Side-chain edits in an antibody Fv directed at a ComEA family protein

The target is a ComEA family DNA-binding protein from an unclassified Stenotrophomonas, possibly a single domain of it: MGLLLSGAAWTAERININTADAAALEQGLTNVGPVKAQAIVTYRRQHGPFLRVEDLTRVKGIGTATVERNRQRMTVGTRQAPTAAPSRQDVPAPVPRR

The starting antibody Fv is: VH: QVQLVQSGAEVKKPGESVKVSCKASGYTSTSDYIHWVRQAPGQGLEWMGWIDLGDGSTQYNEKFKGRVTITADKSTSTAYMELSSLRSEDTAVYYCARERNGNYYWGQGTTVTVSS VL: DIQMTQSPSSLSASVGDRVTITCKASQNVDDDLAWYQQKPGKAPKLLISSATSLQSGVPSRFSGSGSGTDFTLTISSLQPEDFATYFCQQDYDLPYTFGQGTKVEIK

A model of the two together, with the target as the first chain:
Amino acid sequence: MGLLLSGAAWTAERININTADAAALEQGLTNVGPVKAQAIVTYRRQHGPFLRVEDLTRVKGIGTATVERNRQRMTVGTRQAPTAAPSRQDVPAPVPRR
Amino acid sequence: QVQLVQSGAEVKKPGESVKVSCKASGYTSTSDYIHWVRQAPGQGLEWMGWIDLGDGSTQYNEKFKGRVTITADKSTSTAYMELSSLRSEDTAVYYCARERNGNYYWGQGTTVTVSS
Amino acid sequence: DIQMTQSPSSLSASVGDRVTITCKASQNVDDDLAWYQQKPGKAPKLLISSATSLQSGVPSRFSGSGSGTDFTLTISSLQPEDFATYFCQQDYDLPYTFGQGTKVEIK
Repeated sequence: MGLLLSGAAWTAERININTADAAALEQGLTNVGPVKAQAIVTYRRQHGPFLRVEDLTRVKGIGTATVERNRQRMTVGTRQAPTAAPSRQDVPAPVPRR
Repeated sequence: QVQLVQSGAEVKKPGESVKVSCKASGYTSTSDYIHWVRQAPGQGLEWMGWIDLGDGSTQYNEKFKGRVTITADKSTSTAYMELSSLRSEDTAVYYCARERNGNYYWGQGTTVTVSS
Repeated sequence: DIQMTQSPSSLSASVGDRVTITCKASQNVDDDLAWYQQKPGKAPKLLISSATSLQSGVPSRFSGSGSGTDFTLTISSLQPEDFATYFCQQDYDLPYTFGQGTKVEIK
């Protein structure tokens, strides 16, 4: 759920584990350092995209504790029809940090 | 340095509930967790669950089968653990531990005795 | 649940001795392994995180090694304040689990 804002440049987005680079994964996920972040990227390159966030446990060094700590911060993304509006059809906007 | 102060010892009967408090000095960070861990007499440590102070989400050890509830009140900087349907095997020292960036700061412990 | 098994359950040692304590996980926990020291009537104190990382303020005579399933805590020269019970704990999978403890006693 994002922030309900009008007129502010806020984004409350989860980290997309299928598209984020290693630096973004490291910065956005708790208990994910450089080695684990690169392992995520390597895994999805070799085996295809993750279908569920739980599938991160297939990456060496990532157990269920890491998944559960980060569950609210992660997404696998959404499939969208070629012409459909993306994830924002149910949702609003964000802010500076943290 | 964060200090955690827990509520005092409790004596309970089987079937009752206990609610242990854990008050922190200073402000919580959105990256902090409060863990609850217990230790039966002469035994090892057992993780009960956590609360993420950033979003209020919780995780529990399934061993307790919904008997444990962990909450936090930011206005008083206090976390709570409530354990219901107490049994004699719940006799233990109950600890809260604040986790910040992999570092842990422990409360002094609260002894809960469950006797018939 | 990942079972953590420590060896030995207790040991007797003299000041100045080298002490080693082992911890075996029932399945891989990578390097997500912590060591705690606990004295009677006190909360546990974190000594080592991530298998090898010494916590601030912990004396350099403490060291950790291992990865995967087999881990060791070493005290290079035992001091009087080191007589305590030591626990390992994995934070790889939920639920977090602890070893049963190793009591280090004065010989």

The site comprises helical residues (Lys36, Thr57, Thr64 to Thr66, Glu68 to Asn70, Gln72 and Arg73) and loop residues (Thr30, Asn31 and Lys60 to Gly63). Target residues carry no prefix, while H: and L: mark the antibody's heavy and light chains, each numbered sequentially. All structures and binding changes here are computational predictions, not observations. Each mutant is built from and compared with the current lead, initially the starting design.

1. The edits are H:Tyr33 to Phe and L:Leu94 to Ile. The tyrosine rests against Arg69 and hydrogen-bonds to its backbone, while the leucine contacts Ala65 and Glu68 and bonds to Thr64 through its main chain. The mutant scores level with the current lead and is not kept. Phe retains the packing but not the hydrogen bond, and Ile loses only Glu68, so these losses appear affordable.

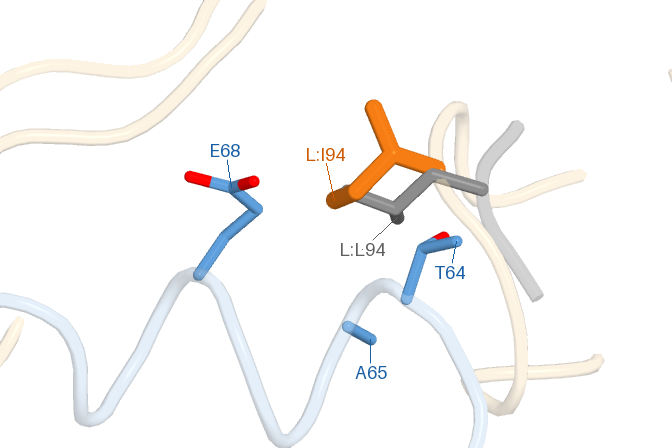
L:Leu94 to Ile beside Thr64, Ala65 and Glu68, with the old side chain gray, the new one orange and target residues blue. The close-ups each come from a single predicted structure, whose polar contacts are dashed; some don't hold up in repeat predictions, and the text doesn't count them.

2. H:Thr30, which has no steady target contact, changes to Ile, and L:Leu94, lying against Ala65 and Glu68, to Trp. This mutant is predicted to bind worse and cannot be placed reliably on the target. The bulky indole may crowd the helix, although the edits are not separated.

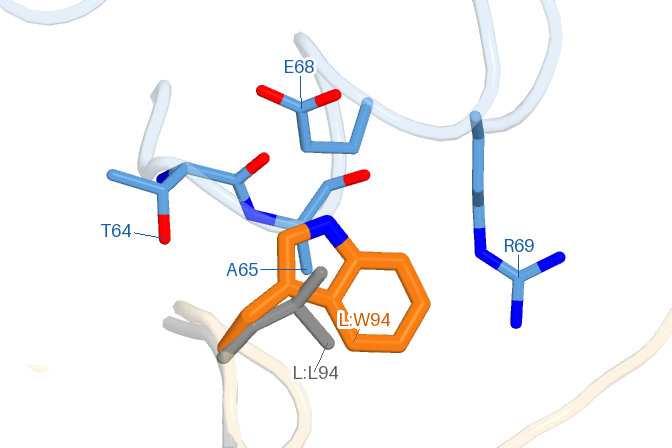
L:Leu94 to Trp, overlaid on the earlier pose, near Thr64, Ala65, Glu68 and Arg69.

3. H:Trp50 to Asn is paired with L:Tyr92 to Leu. The tryptophan covers Glu68 and Arg69; the tyrosine lies along Gly61, Ile62 and Gly63, its backbone bonded to that of Ala65. The calculation disfavors the pair and yields no dependable complex. Both edits remove an aromatic surface, and either could be responsible.

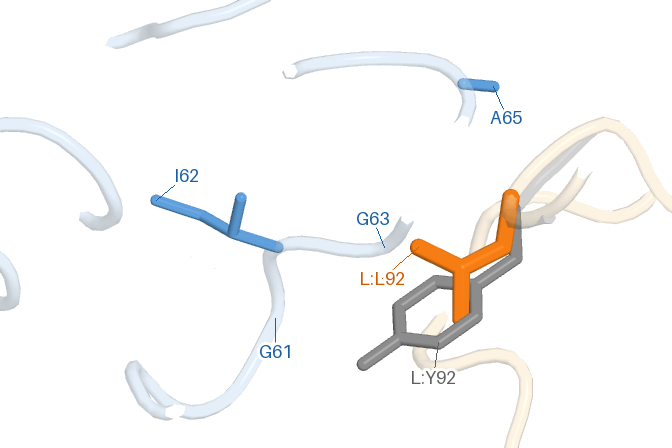
L:Tyr92 to Leu, overlaid on the earlier pose, near Gly61, Ile62, Gly63 and Ala65.

4. H:Ser57, which only grazes Gln72, becomes Val. Predicted binding is essentially unchanged, and the current lead stands. Valine makes fuller contact with Gln72, but this apparently peripheral packing adds little.

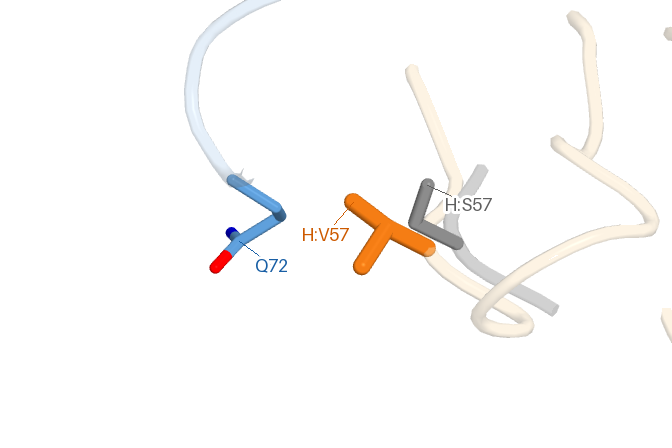
H:Ser57 to Val beside Gln72.

5. The edits are H:Tyr33 to Gln and L:Tyr96 to Arg. Both tyrosines hydrogen-bond to Arg69, and the light-chain ring also contacts Ala65. The mutant is a poorer predicted binder, with an uncertain pose. Plausibly, Arg69 suffers from losing aromatic neighbors while gaining a positively charged one.

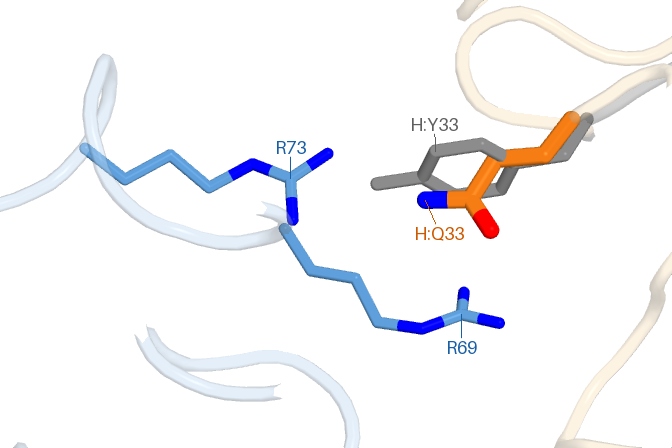
H:Tyr33 to Gln, overlaid on the earlier pose, near Arg69 and Arg73.

6. H:Tyr33 to Gly removes the ring lying against Arg69, and H:Tyr104 to Phe alters a residue at the fringe of the same arginine. The result scores below the current lead, and its placement is unreliable. Losing an entire side chain seems a likelier cause than losing a hydroxyl, but neither is tested alone.

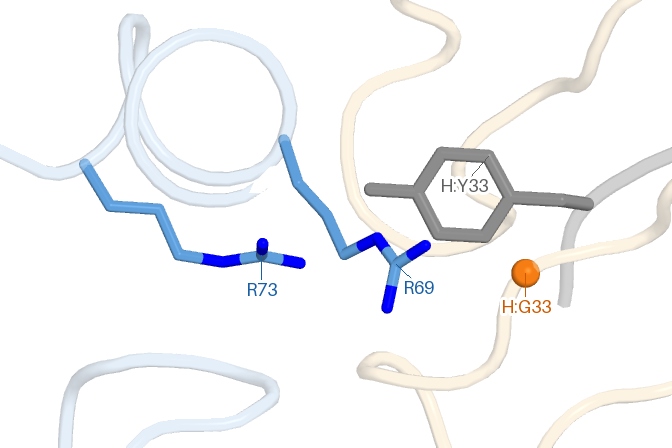
H:Tyr33 to Gly near Arg69 and Arg73.

7. L:Tyr92 to Leu is now made alone, at the position covering Gly61 to Gly63. It is favored by the calculation and becomes the current lead. Leucine keeps the loop contacts and the backbone bond to Ala65, so the contacts do not explain the gain, though a smaller side chain may fit the loop more easily. In hindsight, H:Trp50 to Asn is the probable liability in mutant 3.

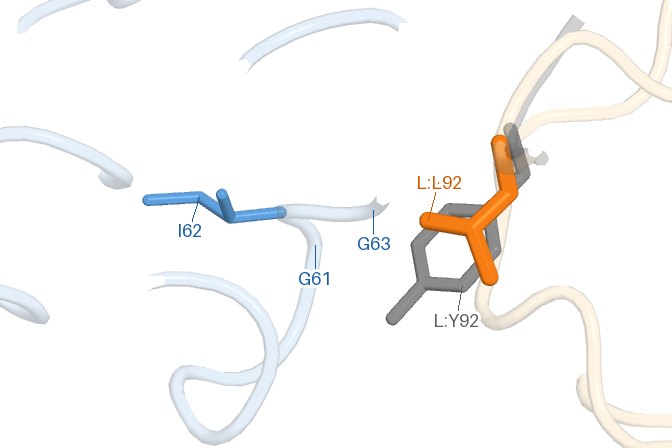
L:Tyr92 to Leu against Gly61, Ile62 and Gly63.

8. L:Leu92, lying along the same loop, changes to Thr. The mutant is expected to be a far weaker binder, and no trustworthy pose emerges. A short, β-branched side chain may fail to cover the glycines or may disturb the backbone pairing with Ala65.

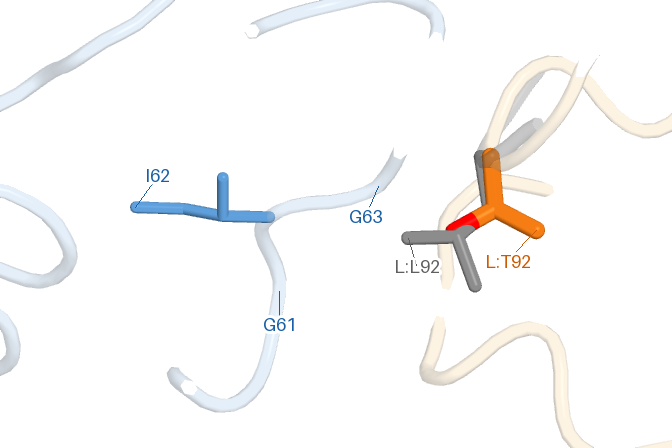
L:Leu92 to Thr, overlaid on the earlier pose, near Gly61, Ile62 and Gly63.

9. L:Asp32 to Ile replaces a residue that forms a salt bridge with Lys36. The mutant is predicted to bind better and takes over as the current lead. The bridge disappears, and isoleucine settles against Gly61. Glycine leaves the target backbone accessible, and covering it may be worth more than an ion pair that competes with water.

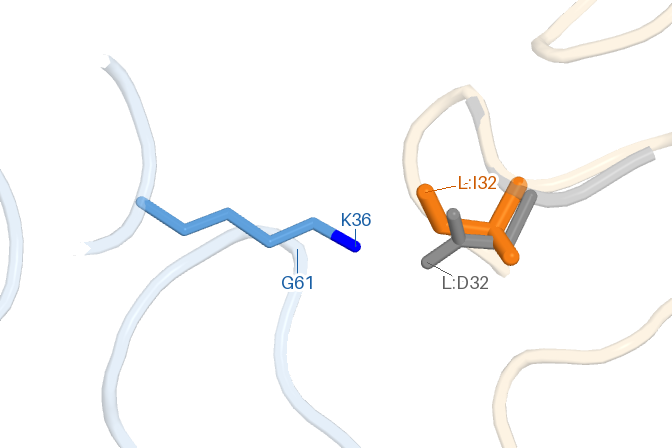
L:Asp32 to Ile with Lys36 and Gly61.

10. L:Asp30 to Asn accompanies L:Leu92 to Ala. The aspartate contacts Lys60 and hydrogen-bonds to the Gly61 backbone; the leucine covers Gly61 to Gly63, its main chain now paired with Thr64 and Ala65. This mutant scores far below the current lead and has no well-defined pose. Shortening L:Leu92 may uncover the loop, as proposed for Thr, although removing a negative charge near Lys60 could also contribute.

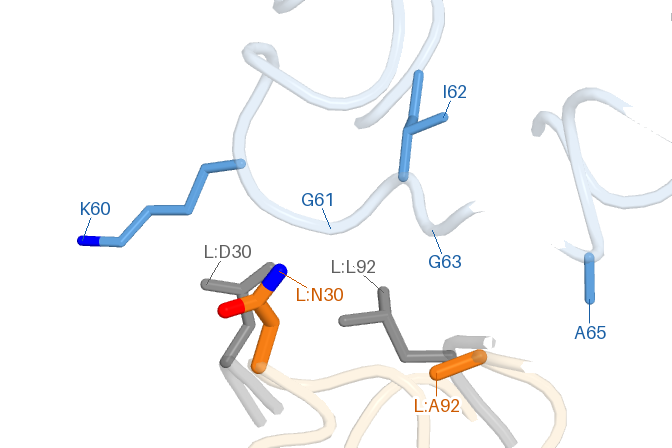
L:Leu92 to Ala and L:Asp30 to Asn near Lys60 to Gly63 and Ala65.

11. H:Glu99, salt-bridged to Arg69, and L:Leu92, on the glycine-rich loop, both become Asp. The calculation strongly disfavors the mutant and leaves its position uncertain. The shorter heavy-chain acid may not reach Arg69, while a carboxylate would be a poor match for the loop's backbone carbonyls.

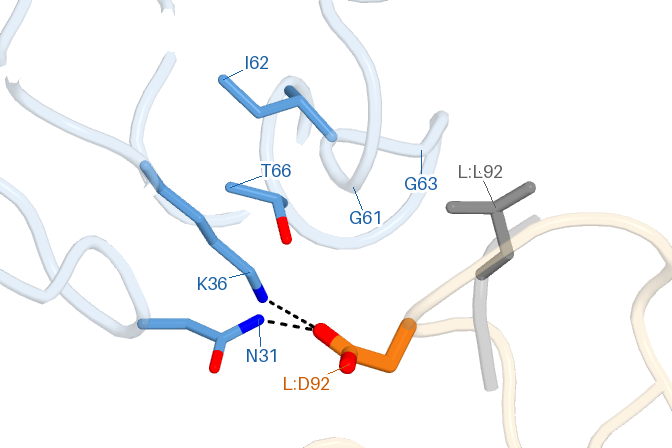
L:Leu92 to Asp near Asn31, Lys36, Gly61 to Gly63 and Thr66.

12. The edits are H:Gln59 to Asn and L:Ile32 to Arg. The glutamine contacts and hydrogen-bonds to Glu68, and the isoleucine rests on Gly61. The mutant is a much poorer predicted binder. Asn scarcely reaches Glu68, and Arg brings a positive charge close to Lys36, so a lost bond and new repulsion may both contribute.

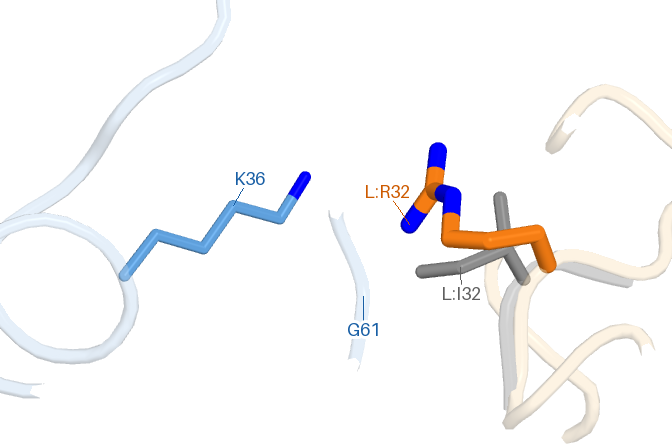
L:Ile32 to Arg with Lys36 and Gly61.

13. H:Asp55, in marginal contact with Gln72, becomes Lys, and L:Leu92, covering Gly61 to Gly63, becomes Arg. The pair scores above the current lead and replaces it. Arg keeps the Gly63 contact and main-chain pairing while adding hydrogen bonds to the backbones of Thr57 and Ile62. Lys lies against Gln72, though near the like-charged Arg73. A long hydrogen-bond donor plausibly suits the loop's carbonyls, but the gain belongs to the pair.

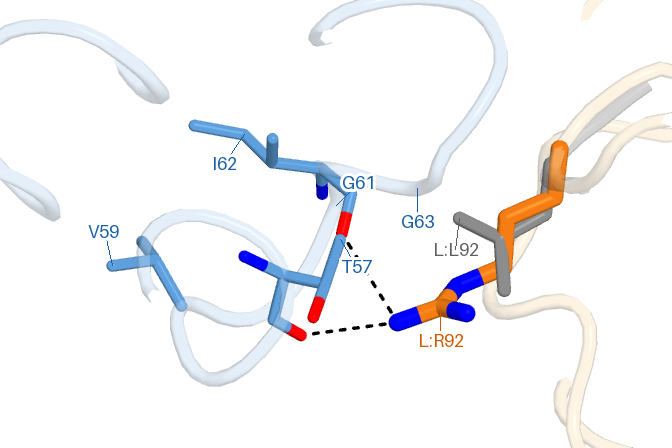
L:Leu92 to Arg with Thr57, Val59 and Gly61 to Gly63.

14. H:Ser57, still at the edge of Gln72, changes to Thr. The calculation shows no clear preference, so serine stays. Threonine makes equally slight contact, suggesting, as with valine, that little depends on this position.

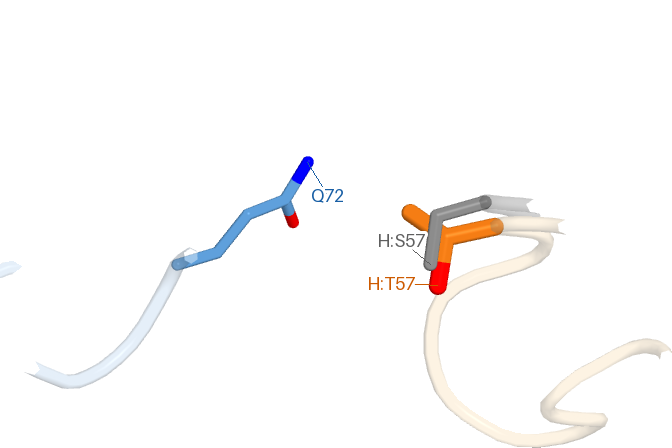
H:Ser57 to Thr beside Gln72.

15. H:Lys55 to Met is combined with L:Tyr96 to Leu. The lysine lies on Gln72 near Arg73, and the tyrosine contacts Ala65 and hydrogen-bonds to Arg69. The mutant is expected to be a stronger binder and becomes the current lead. Met contacts both Gln72 and Arg73, whereas Leu only brushes its partners. Arg73 gains a hydrogen bond from H:Tyr33 and recovers a salt bridge with H:Asp52, and H:Asn101 bonds to Thr30. Meanwhile, L:Asp30 loses Lys60 and L:Arg92 loses Thr57. Relief of repulsion at Arg73 is a reasonable explanation, although neither edit is isolated.

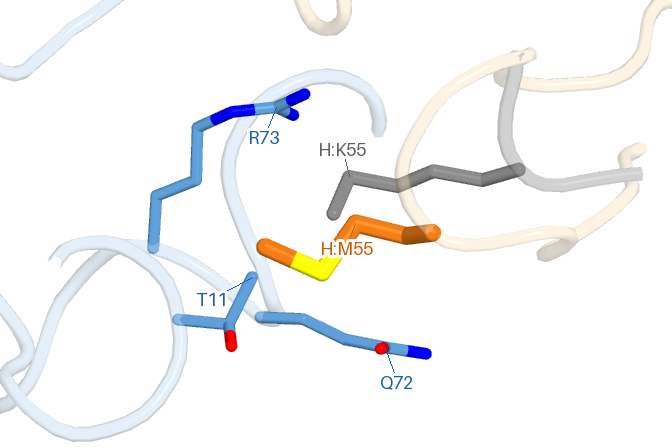
H:Lys55 to Met with Thr11, Gln72 and Arg73.

16. The edits are H:Tyr33 to Phe and L:Arg92 to Tyr. The tyrosine now hydrogen-bonds to Arg73 as well as the Arg69 backbone, and the arginine bonds to the Ile62 backbone. The mutant is predicted to bind about equally well and is not adopted. Those bonds vanish, but Phe contacts Thr30 and Arg69, Tyr covers Ile62 and Gly63, and L:Asp93 gains packing and a hydrogen bond with Thr64. The new contacts may offset the losses.

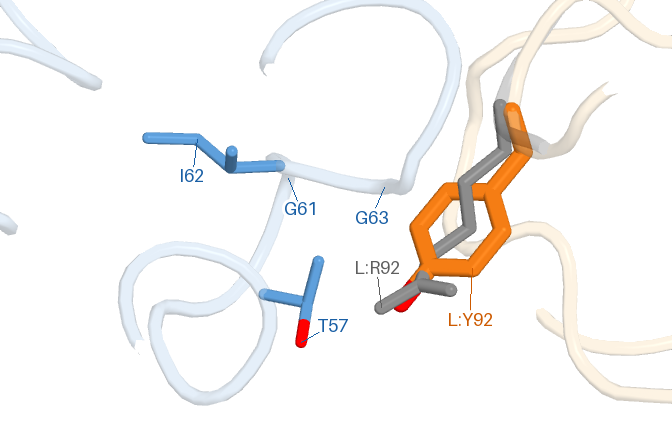
L:Arg92 to Tyr, with the earlier binder overlaid on the new pose, near Thr57 and Gly61 to Gly63.

17. H:Tyr27, which makes no lasting target contact, becomes Trp, and H:Tyr33, engaging Arg69 and Arg73, becomes Val. The mutant is disfavored by the calculation. Neither new residue holds a steady contact, H:Met55 loses Arg73, and H:Asn101 loses its bonds to Thr30 and Asn31. Valine is probably too short to replace the ring, which may also support neighboring contacts, though an indirect effect of Trp remains possible.

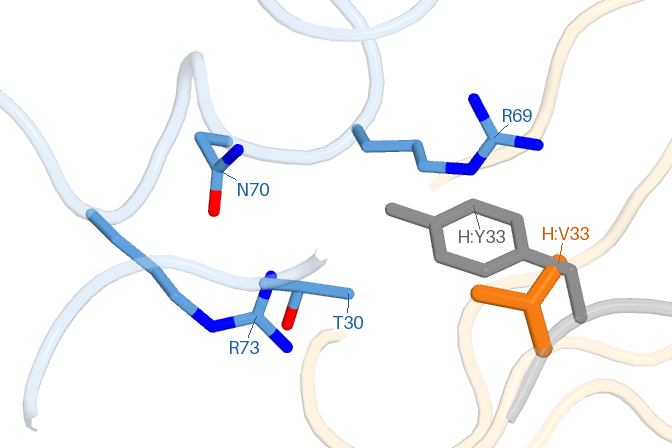
H:Tyr33 to Val near Thr30, Arg69, Asn70 and Arg73.

The best design overall is mutant 15, which differs from the start by H:Asp55 to Met, L:Asp32 to Ile, L:Tyr92 to Arg and L:Tyr96 to Leu. It is predicted to bind far better than the starting design, and its interface is modelled with confidence.

Its sequence is: VH: QVQLVQSGAEVKKPGESVKVSCKASGYTSTSDYIHWVRQAPGQGLEWMGWIDLGMGSTQYNEKFKGRVTITADKSTSTAYMELSSLRSEDTAVYYCARERNGNYYWGQGTTVTVSS VL: DIQMTQSPSSLSASVGDRVTITCKASQNVDDILAWYQQKPGKAPKLLISSATSLQSGVPSRFSGSGSGTDFTLTISSLQPEDFATYFCQQDRDLPLTFGQGTKVEIK

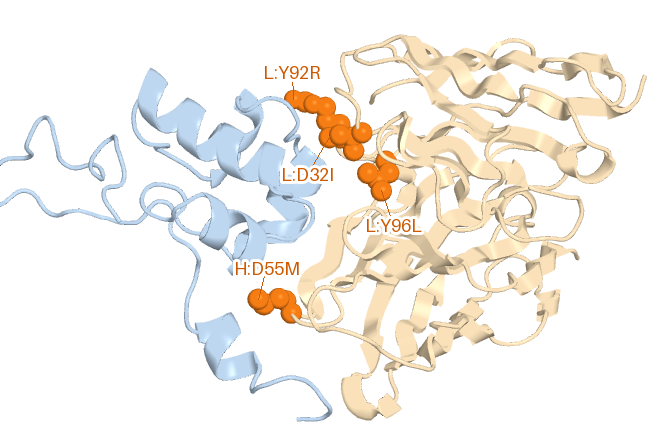
The final complex, with the target pale blue, the binder pale orange and side chains that differ from the start as orange spheres.

The predictions favor a binder that surrounds Arg69 with acids and aromatic rings. H:Glu99 and L:Asp91 supply salt bridges, H:Tyr104 a hydrogen bond, and H:Trp50 and H:Tyr33 the packing. At H:33 the ring seems to matter more than the hydroxyl, since mutants with Phe hold level while those with Gln, Gly or Val fall behind, always alongside another edit. Nearby, Arg73 appears best served by H:Asp52 and an uncharged, flexible H:Met55, Glu68 by the reach of H:Gln59, and Thr30 and Asn31 by hydrogen bonds from H:Asn101.

On the light-chain side, the predictions favor covering Gly61 to Gly63 while L:92 to L:94 bond to Thr64 and Ala65. This calls for a nonpolar Ile at L:32, even at the cost of the Lys36 salt bridge, a large side chain such as Leu, Arg or Tyr at L:92, and a medium aliphatic one at L:94. Small changes at H:57 make little difference, and L:96 need not be aromatic. The clearest edit to avoid is Thr at L:92. Paired edits also caution against Ala or Asp there, Trp at L:94, shorter side chains at H:50, H:59 or H:99, and positive charges facing Lys36 or Arg69.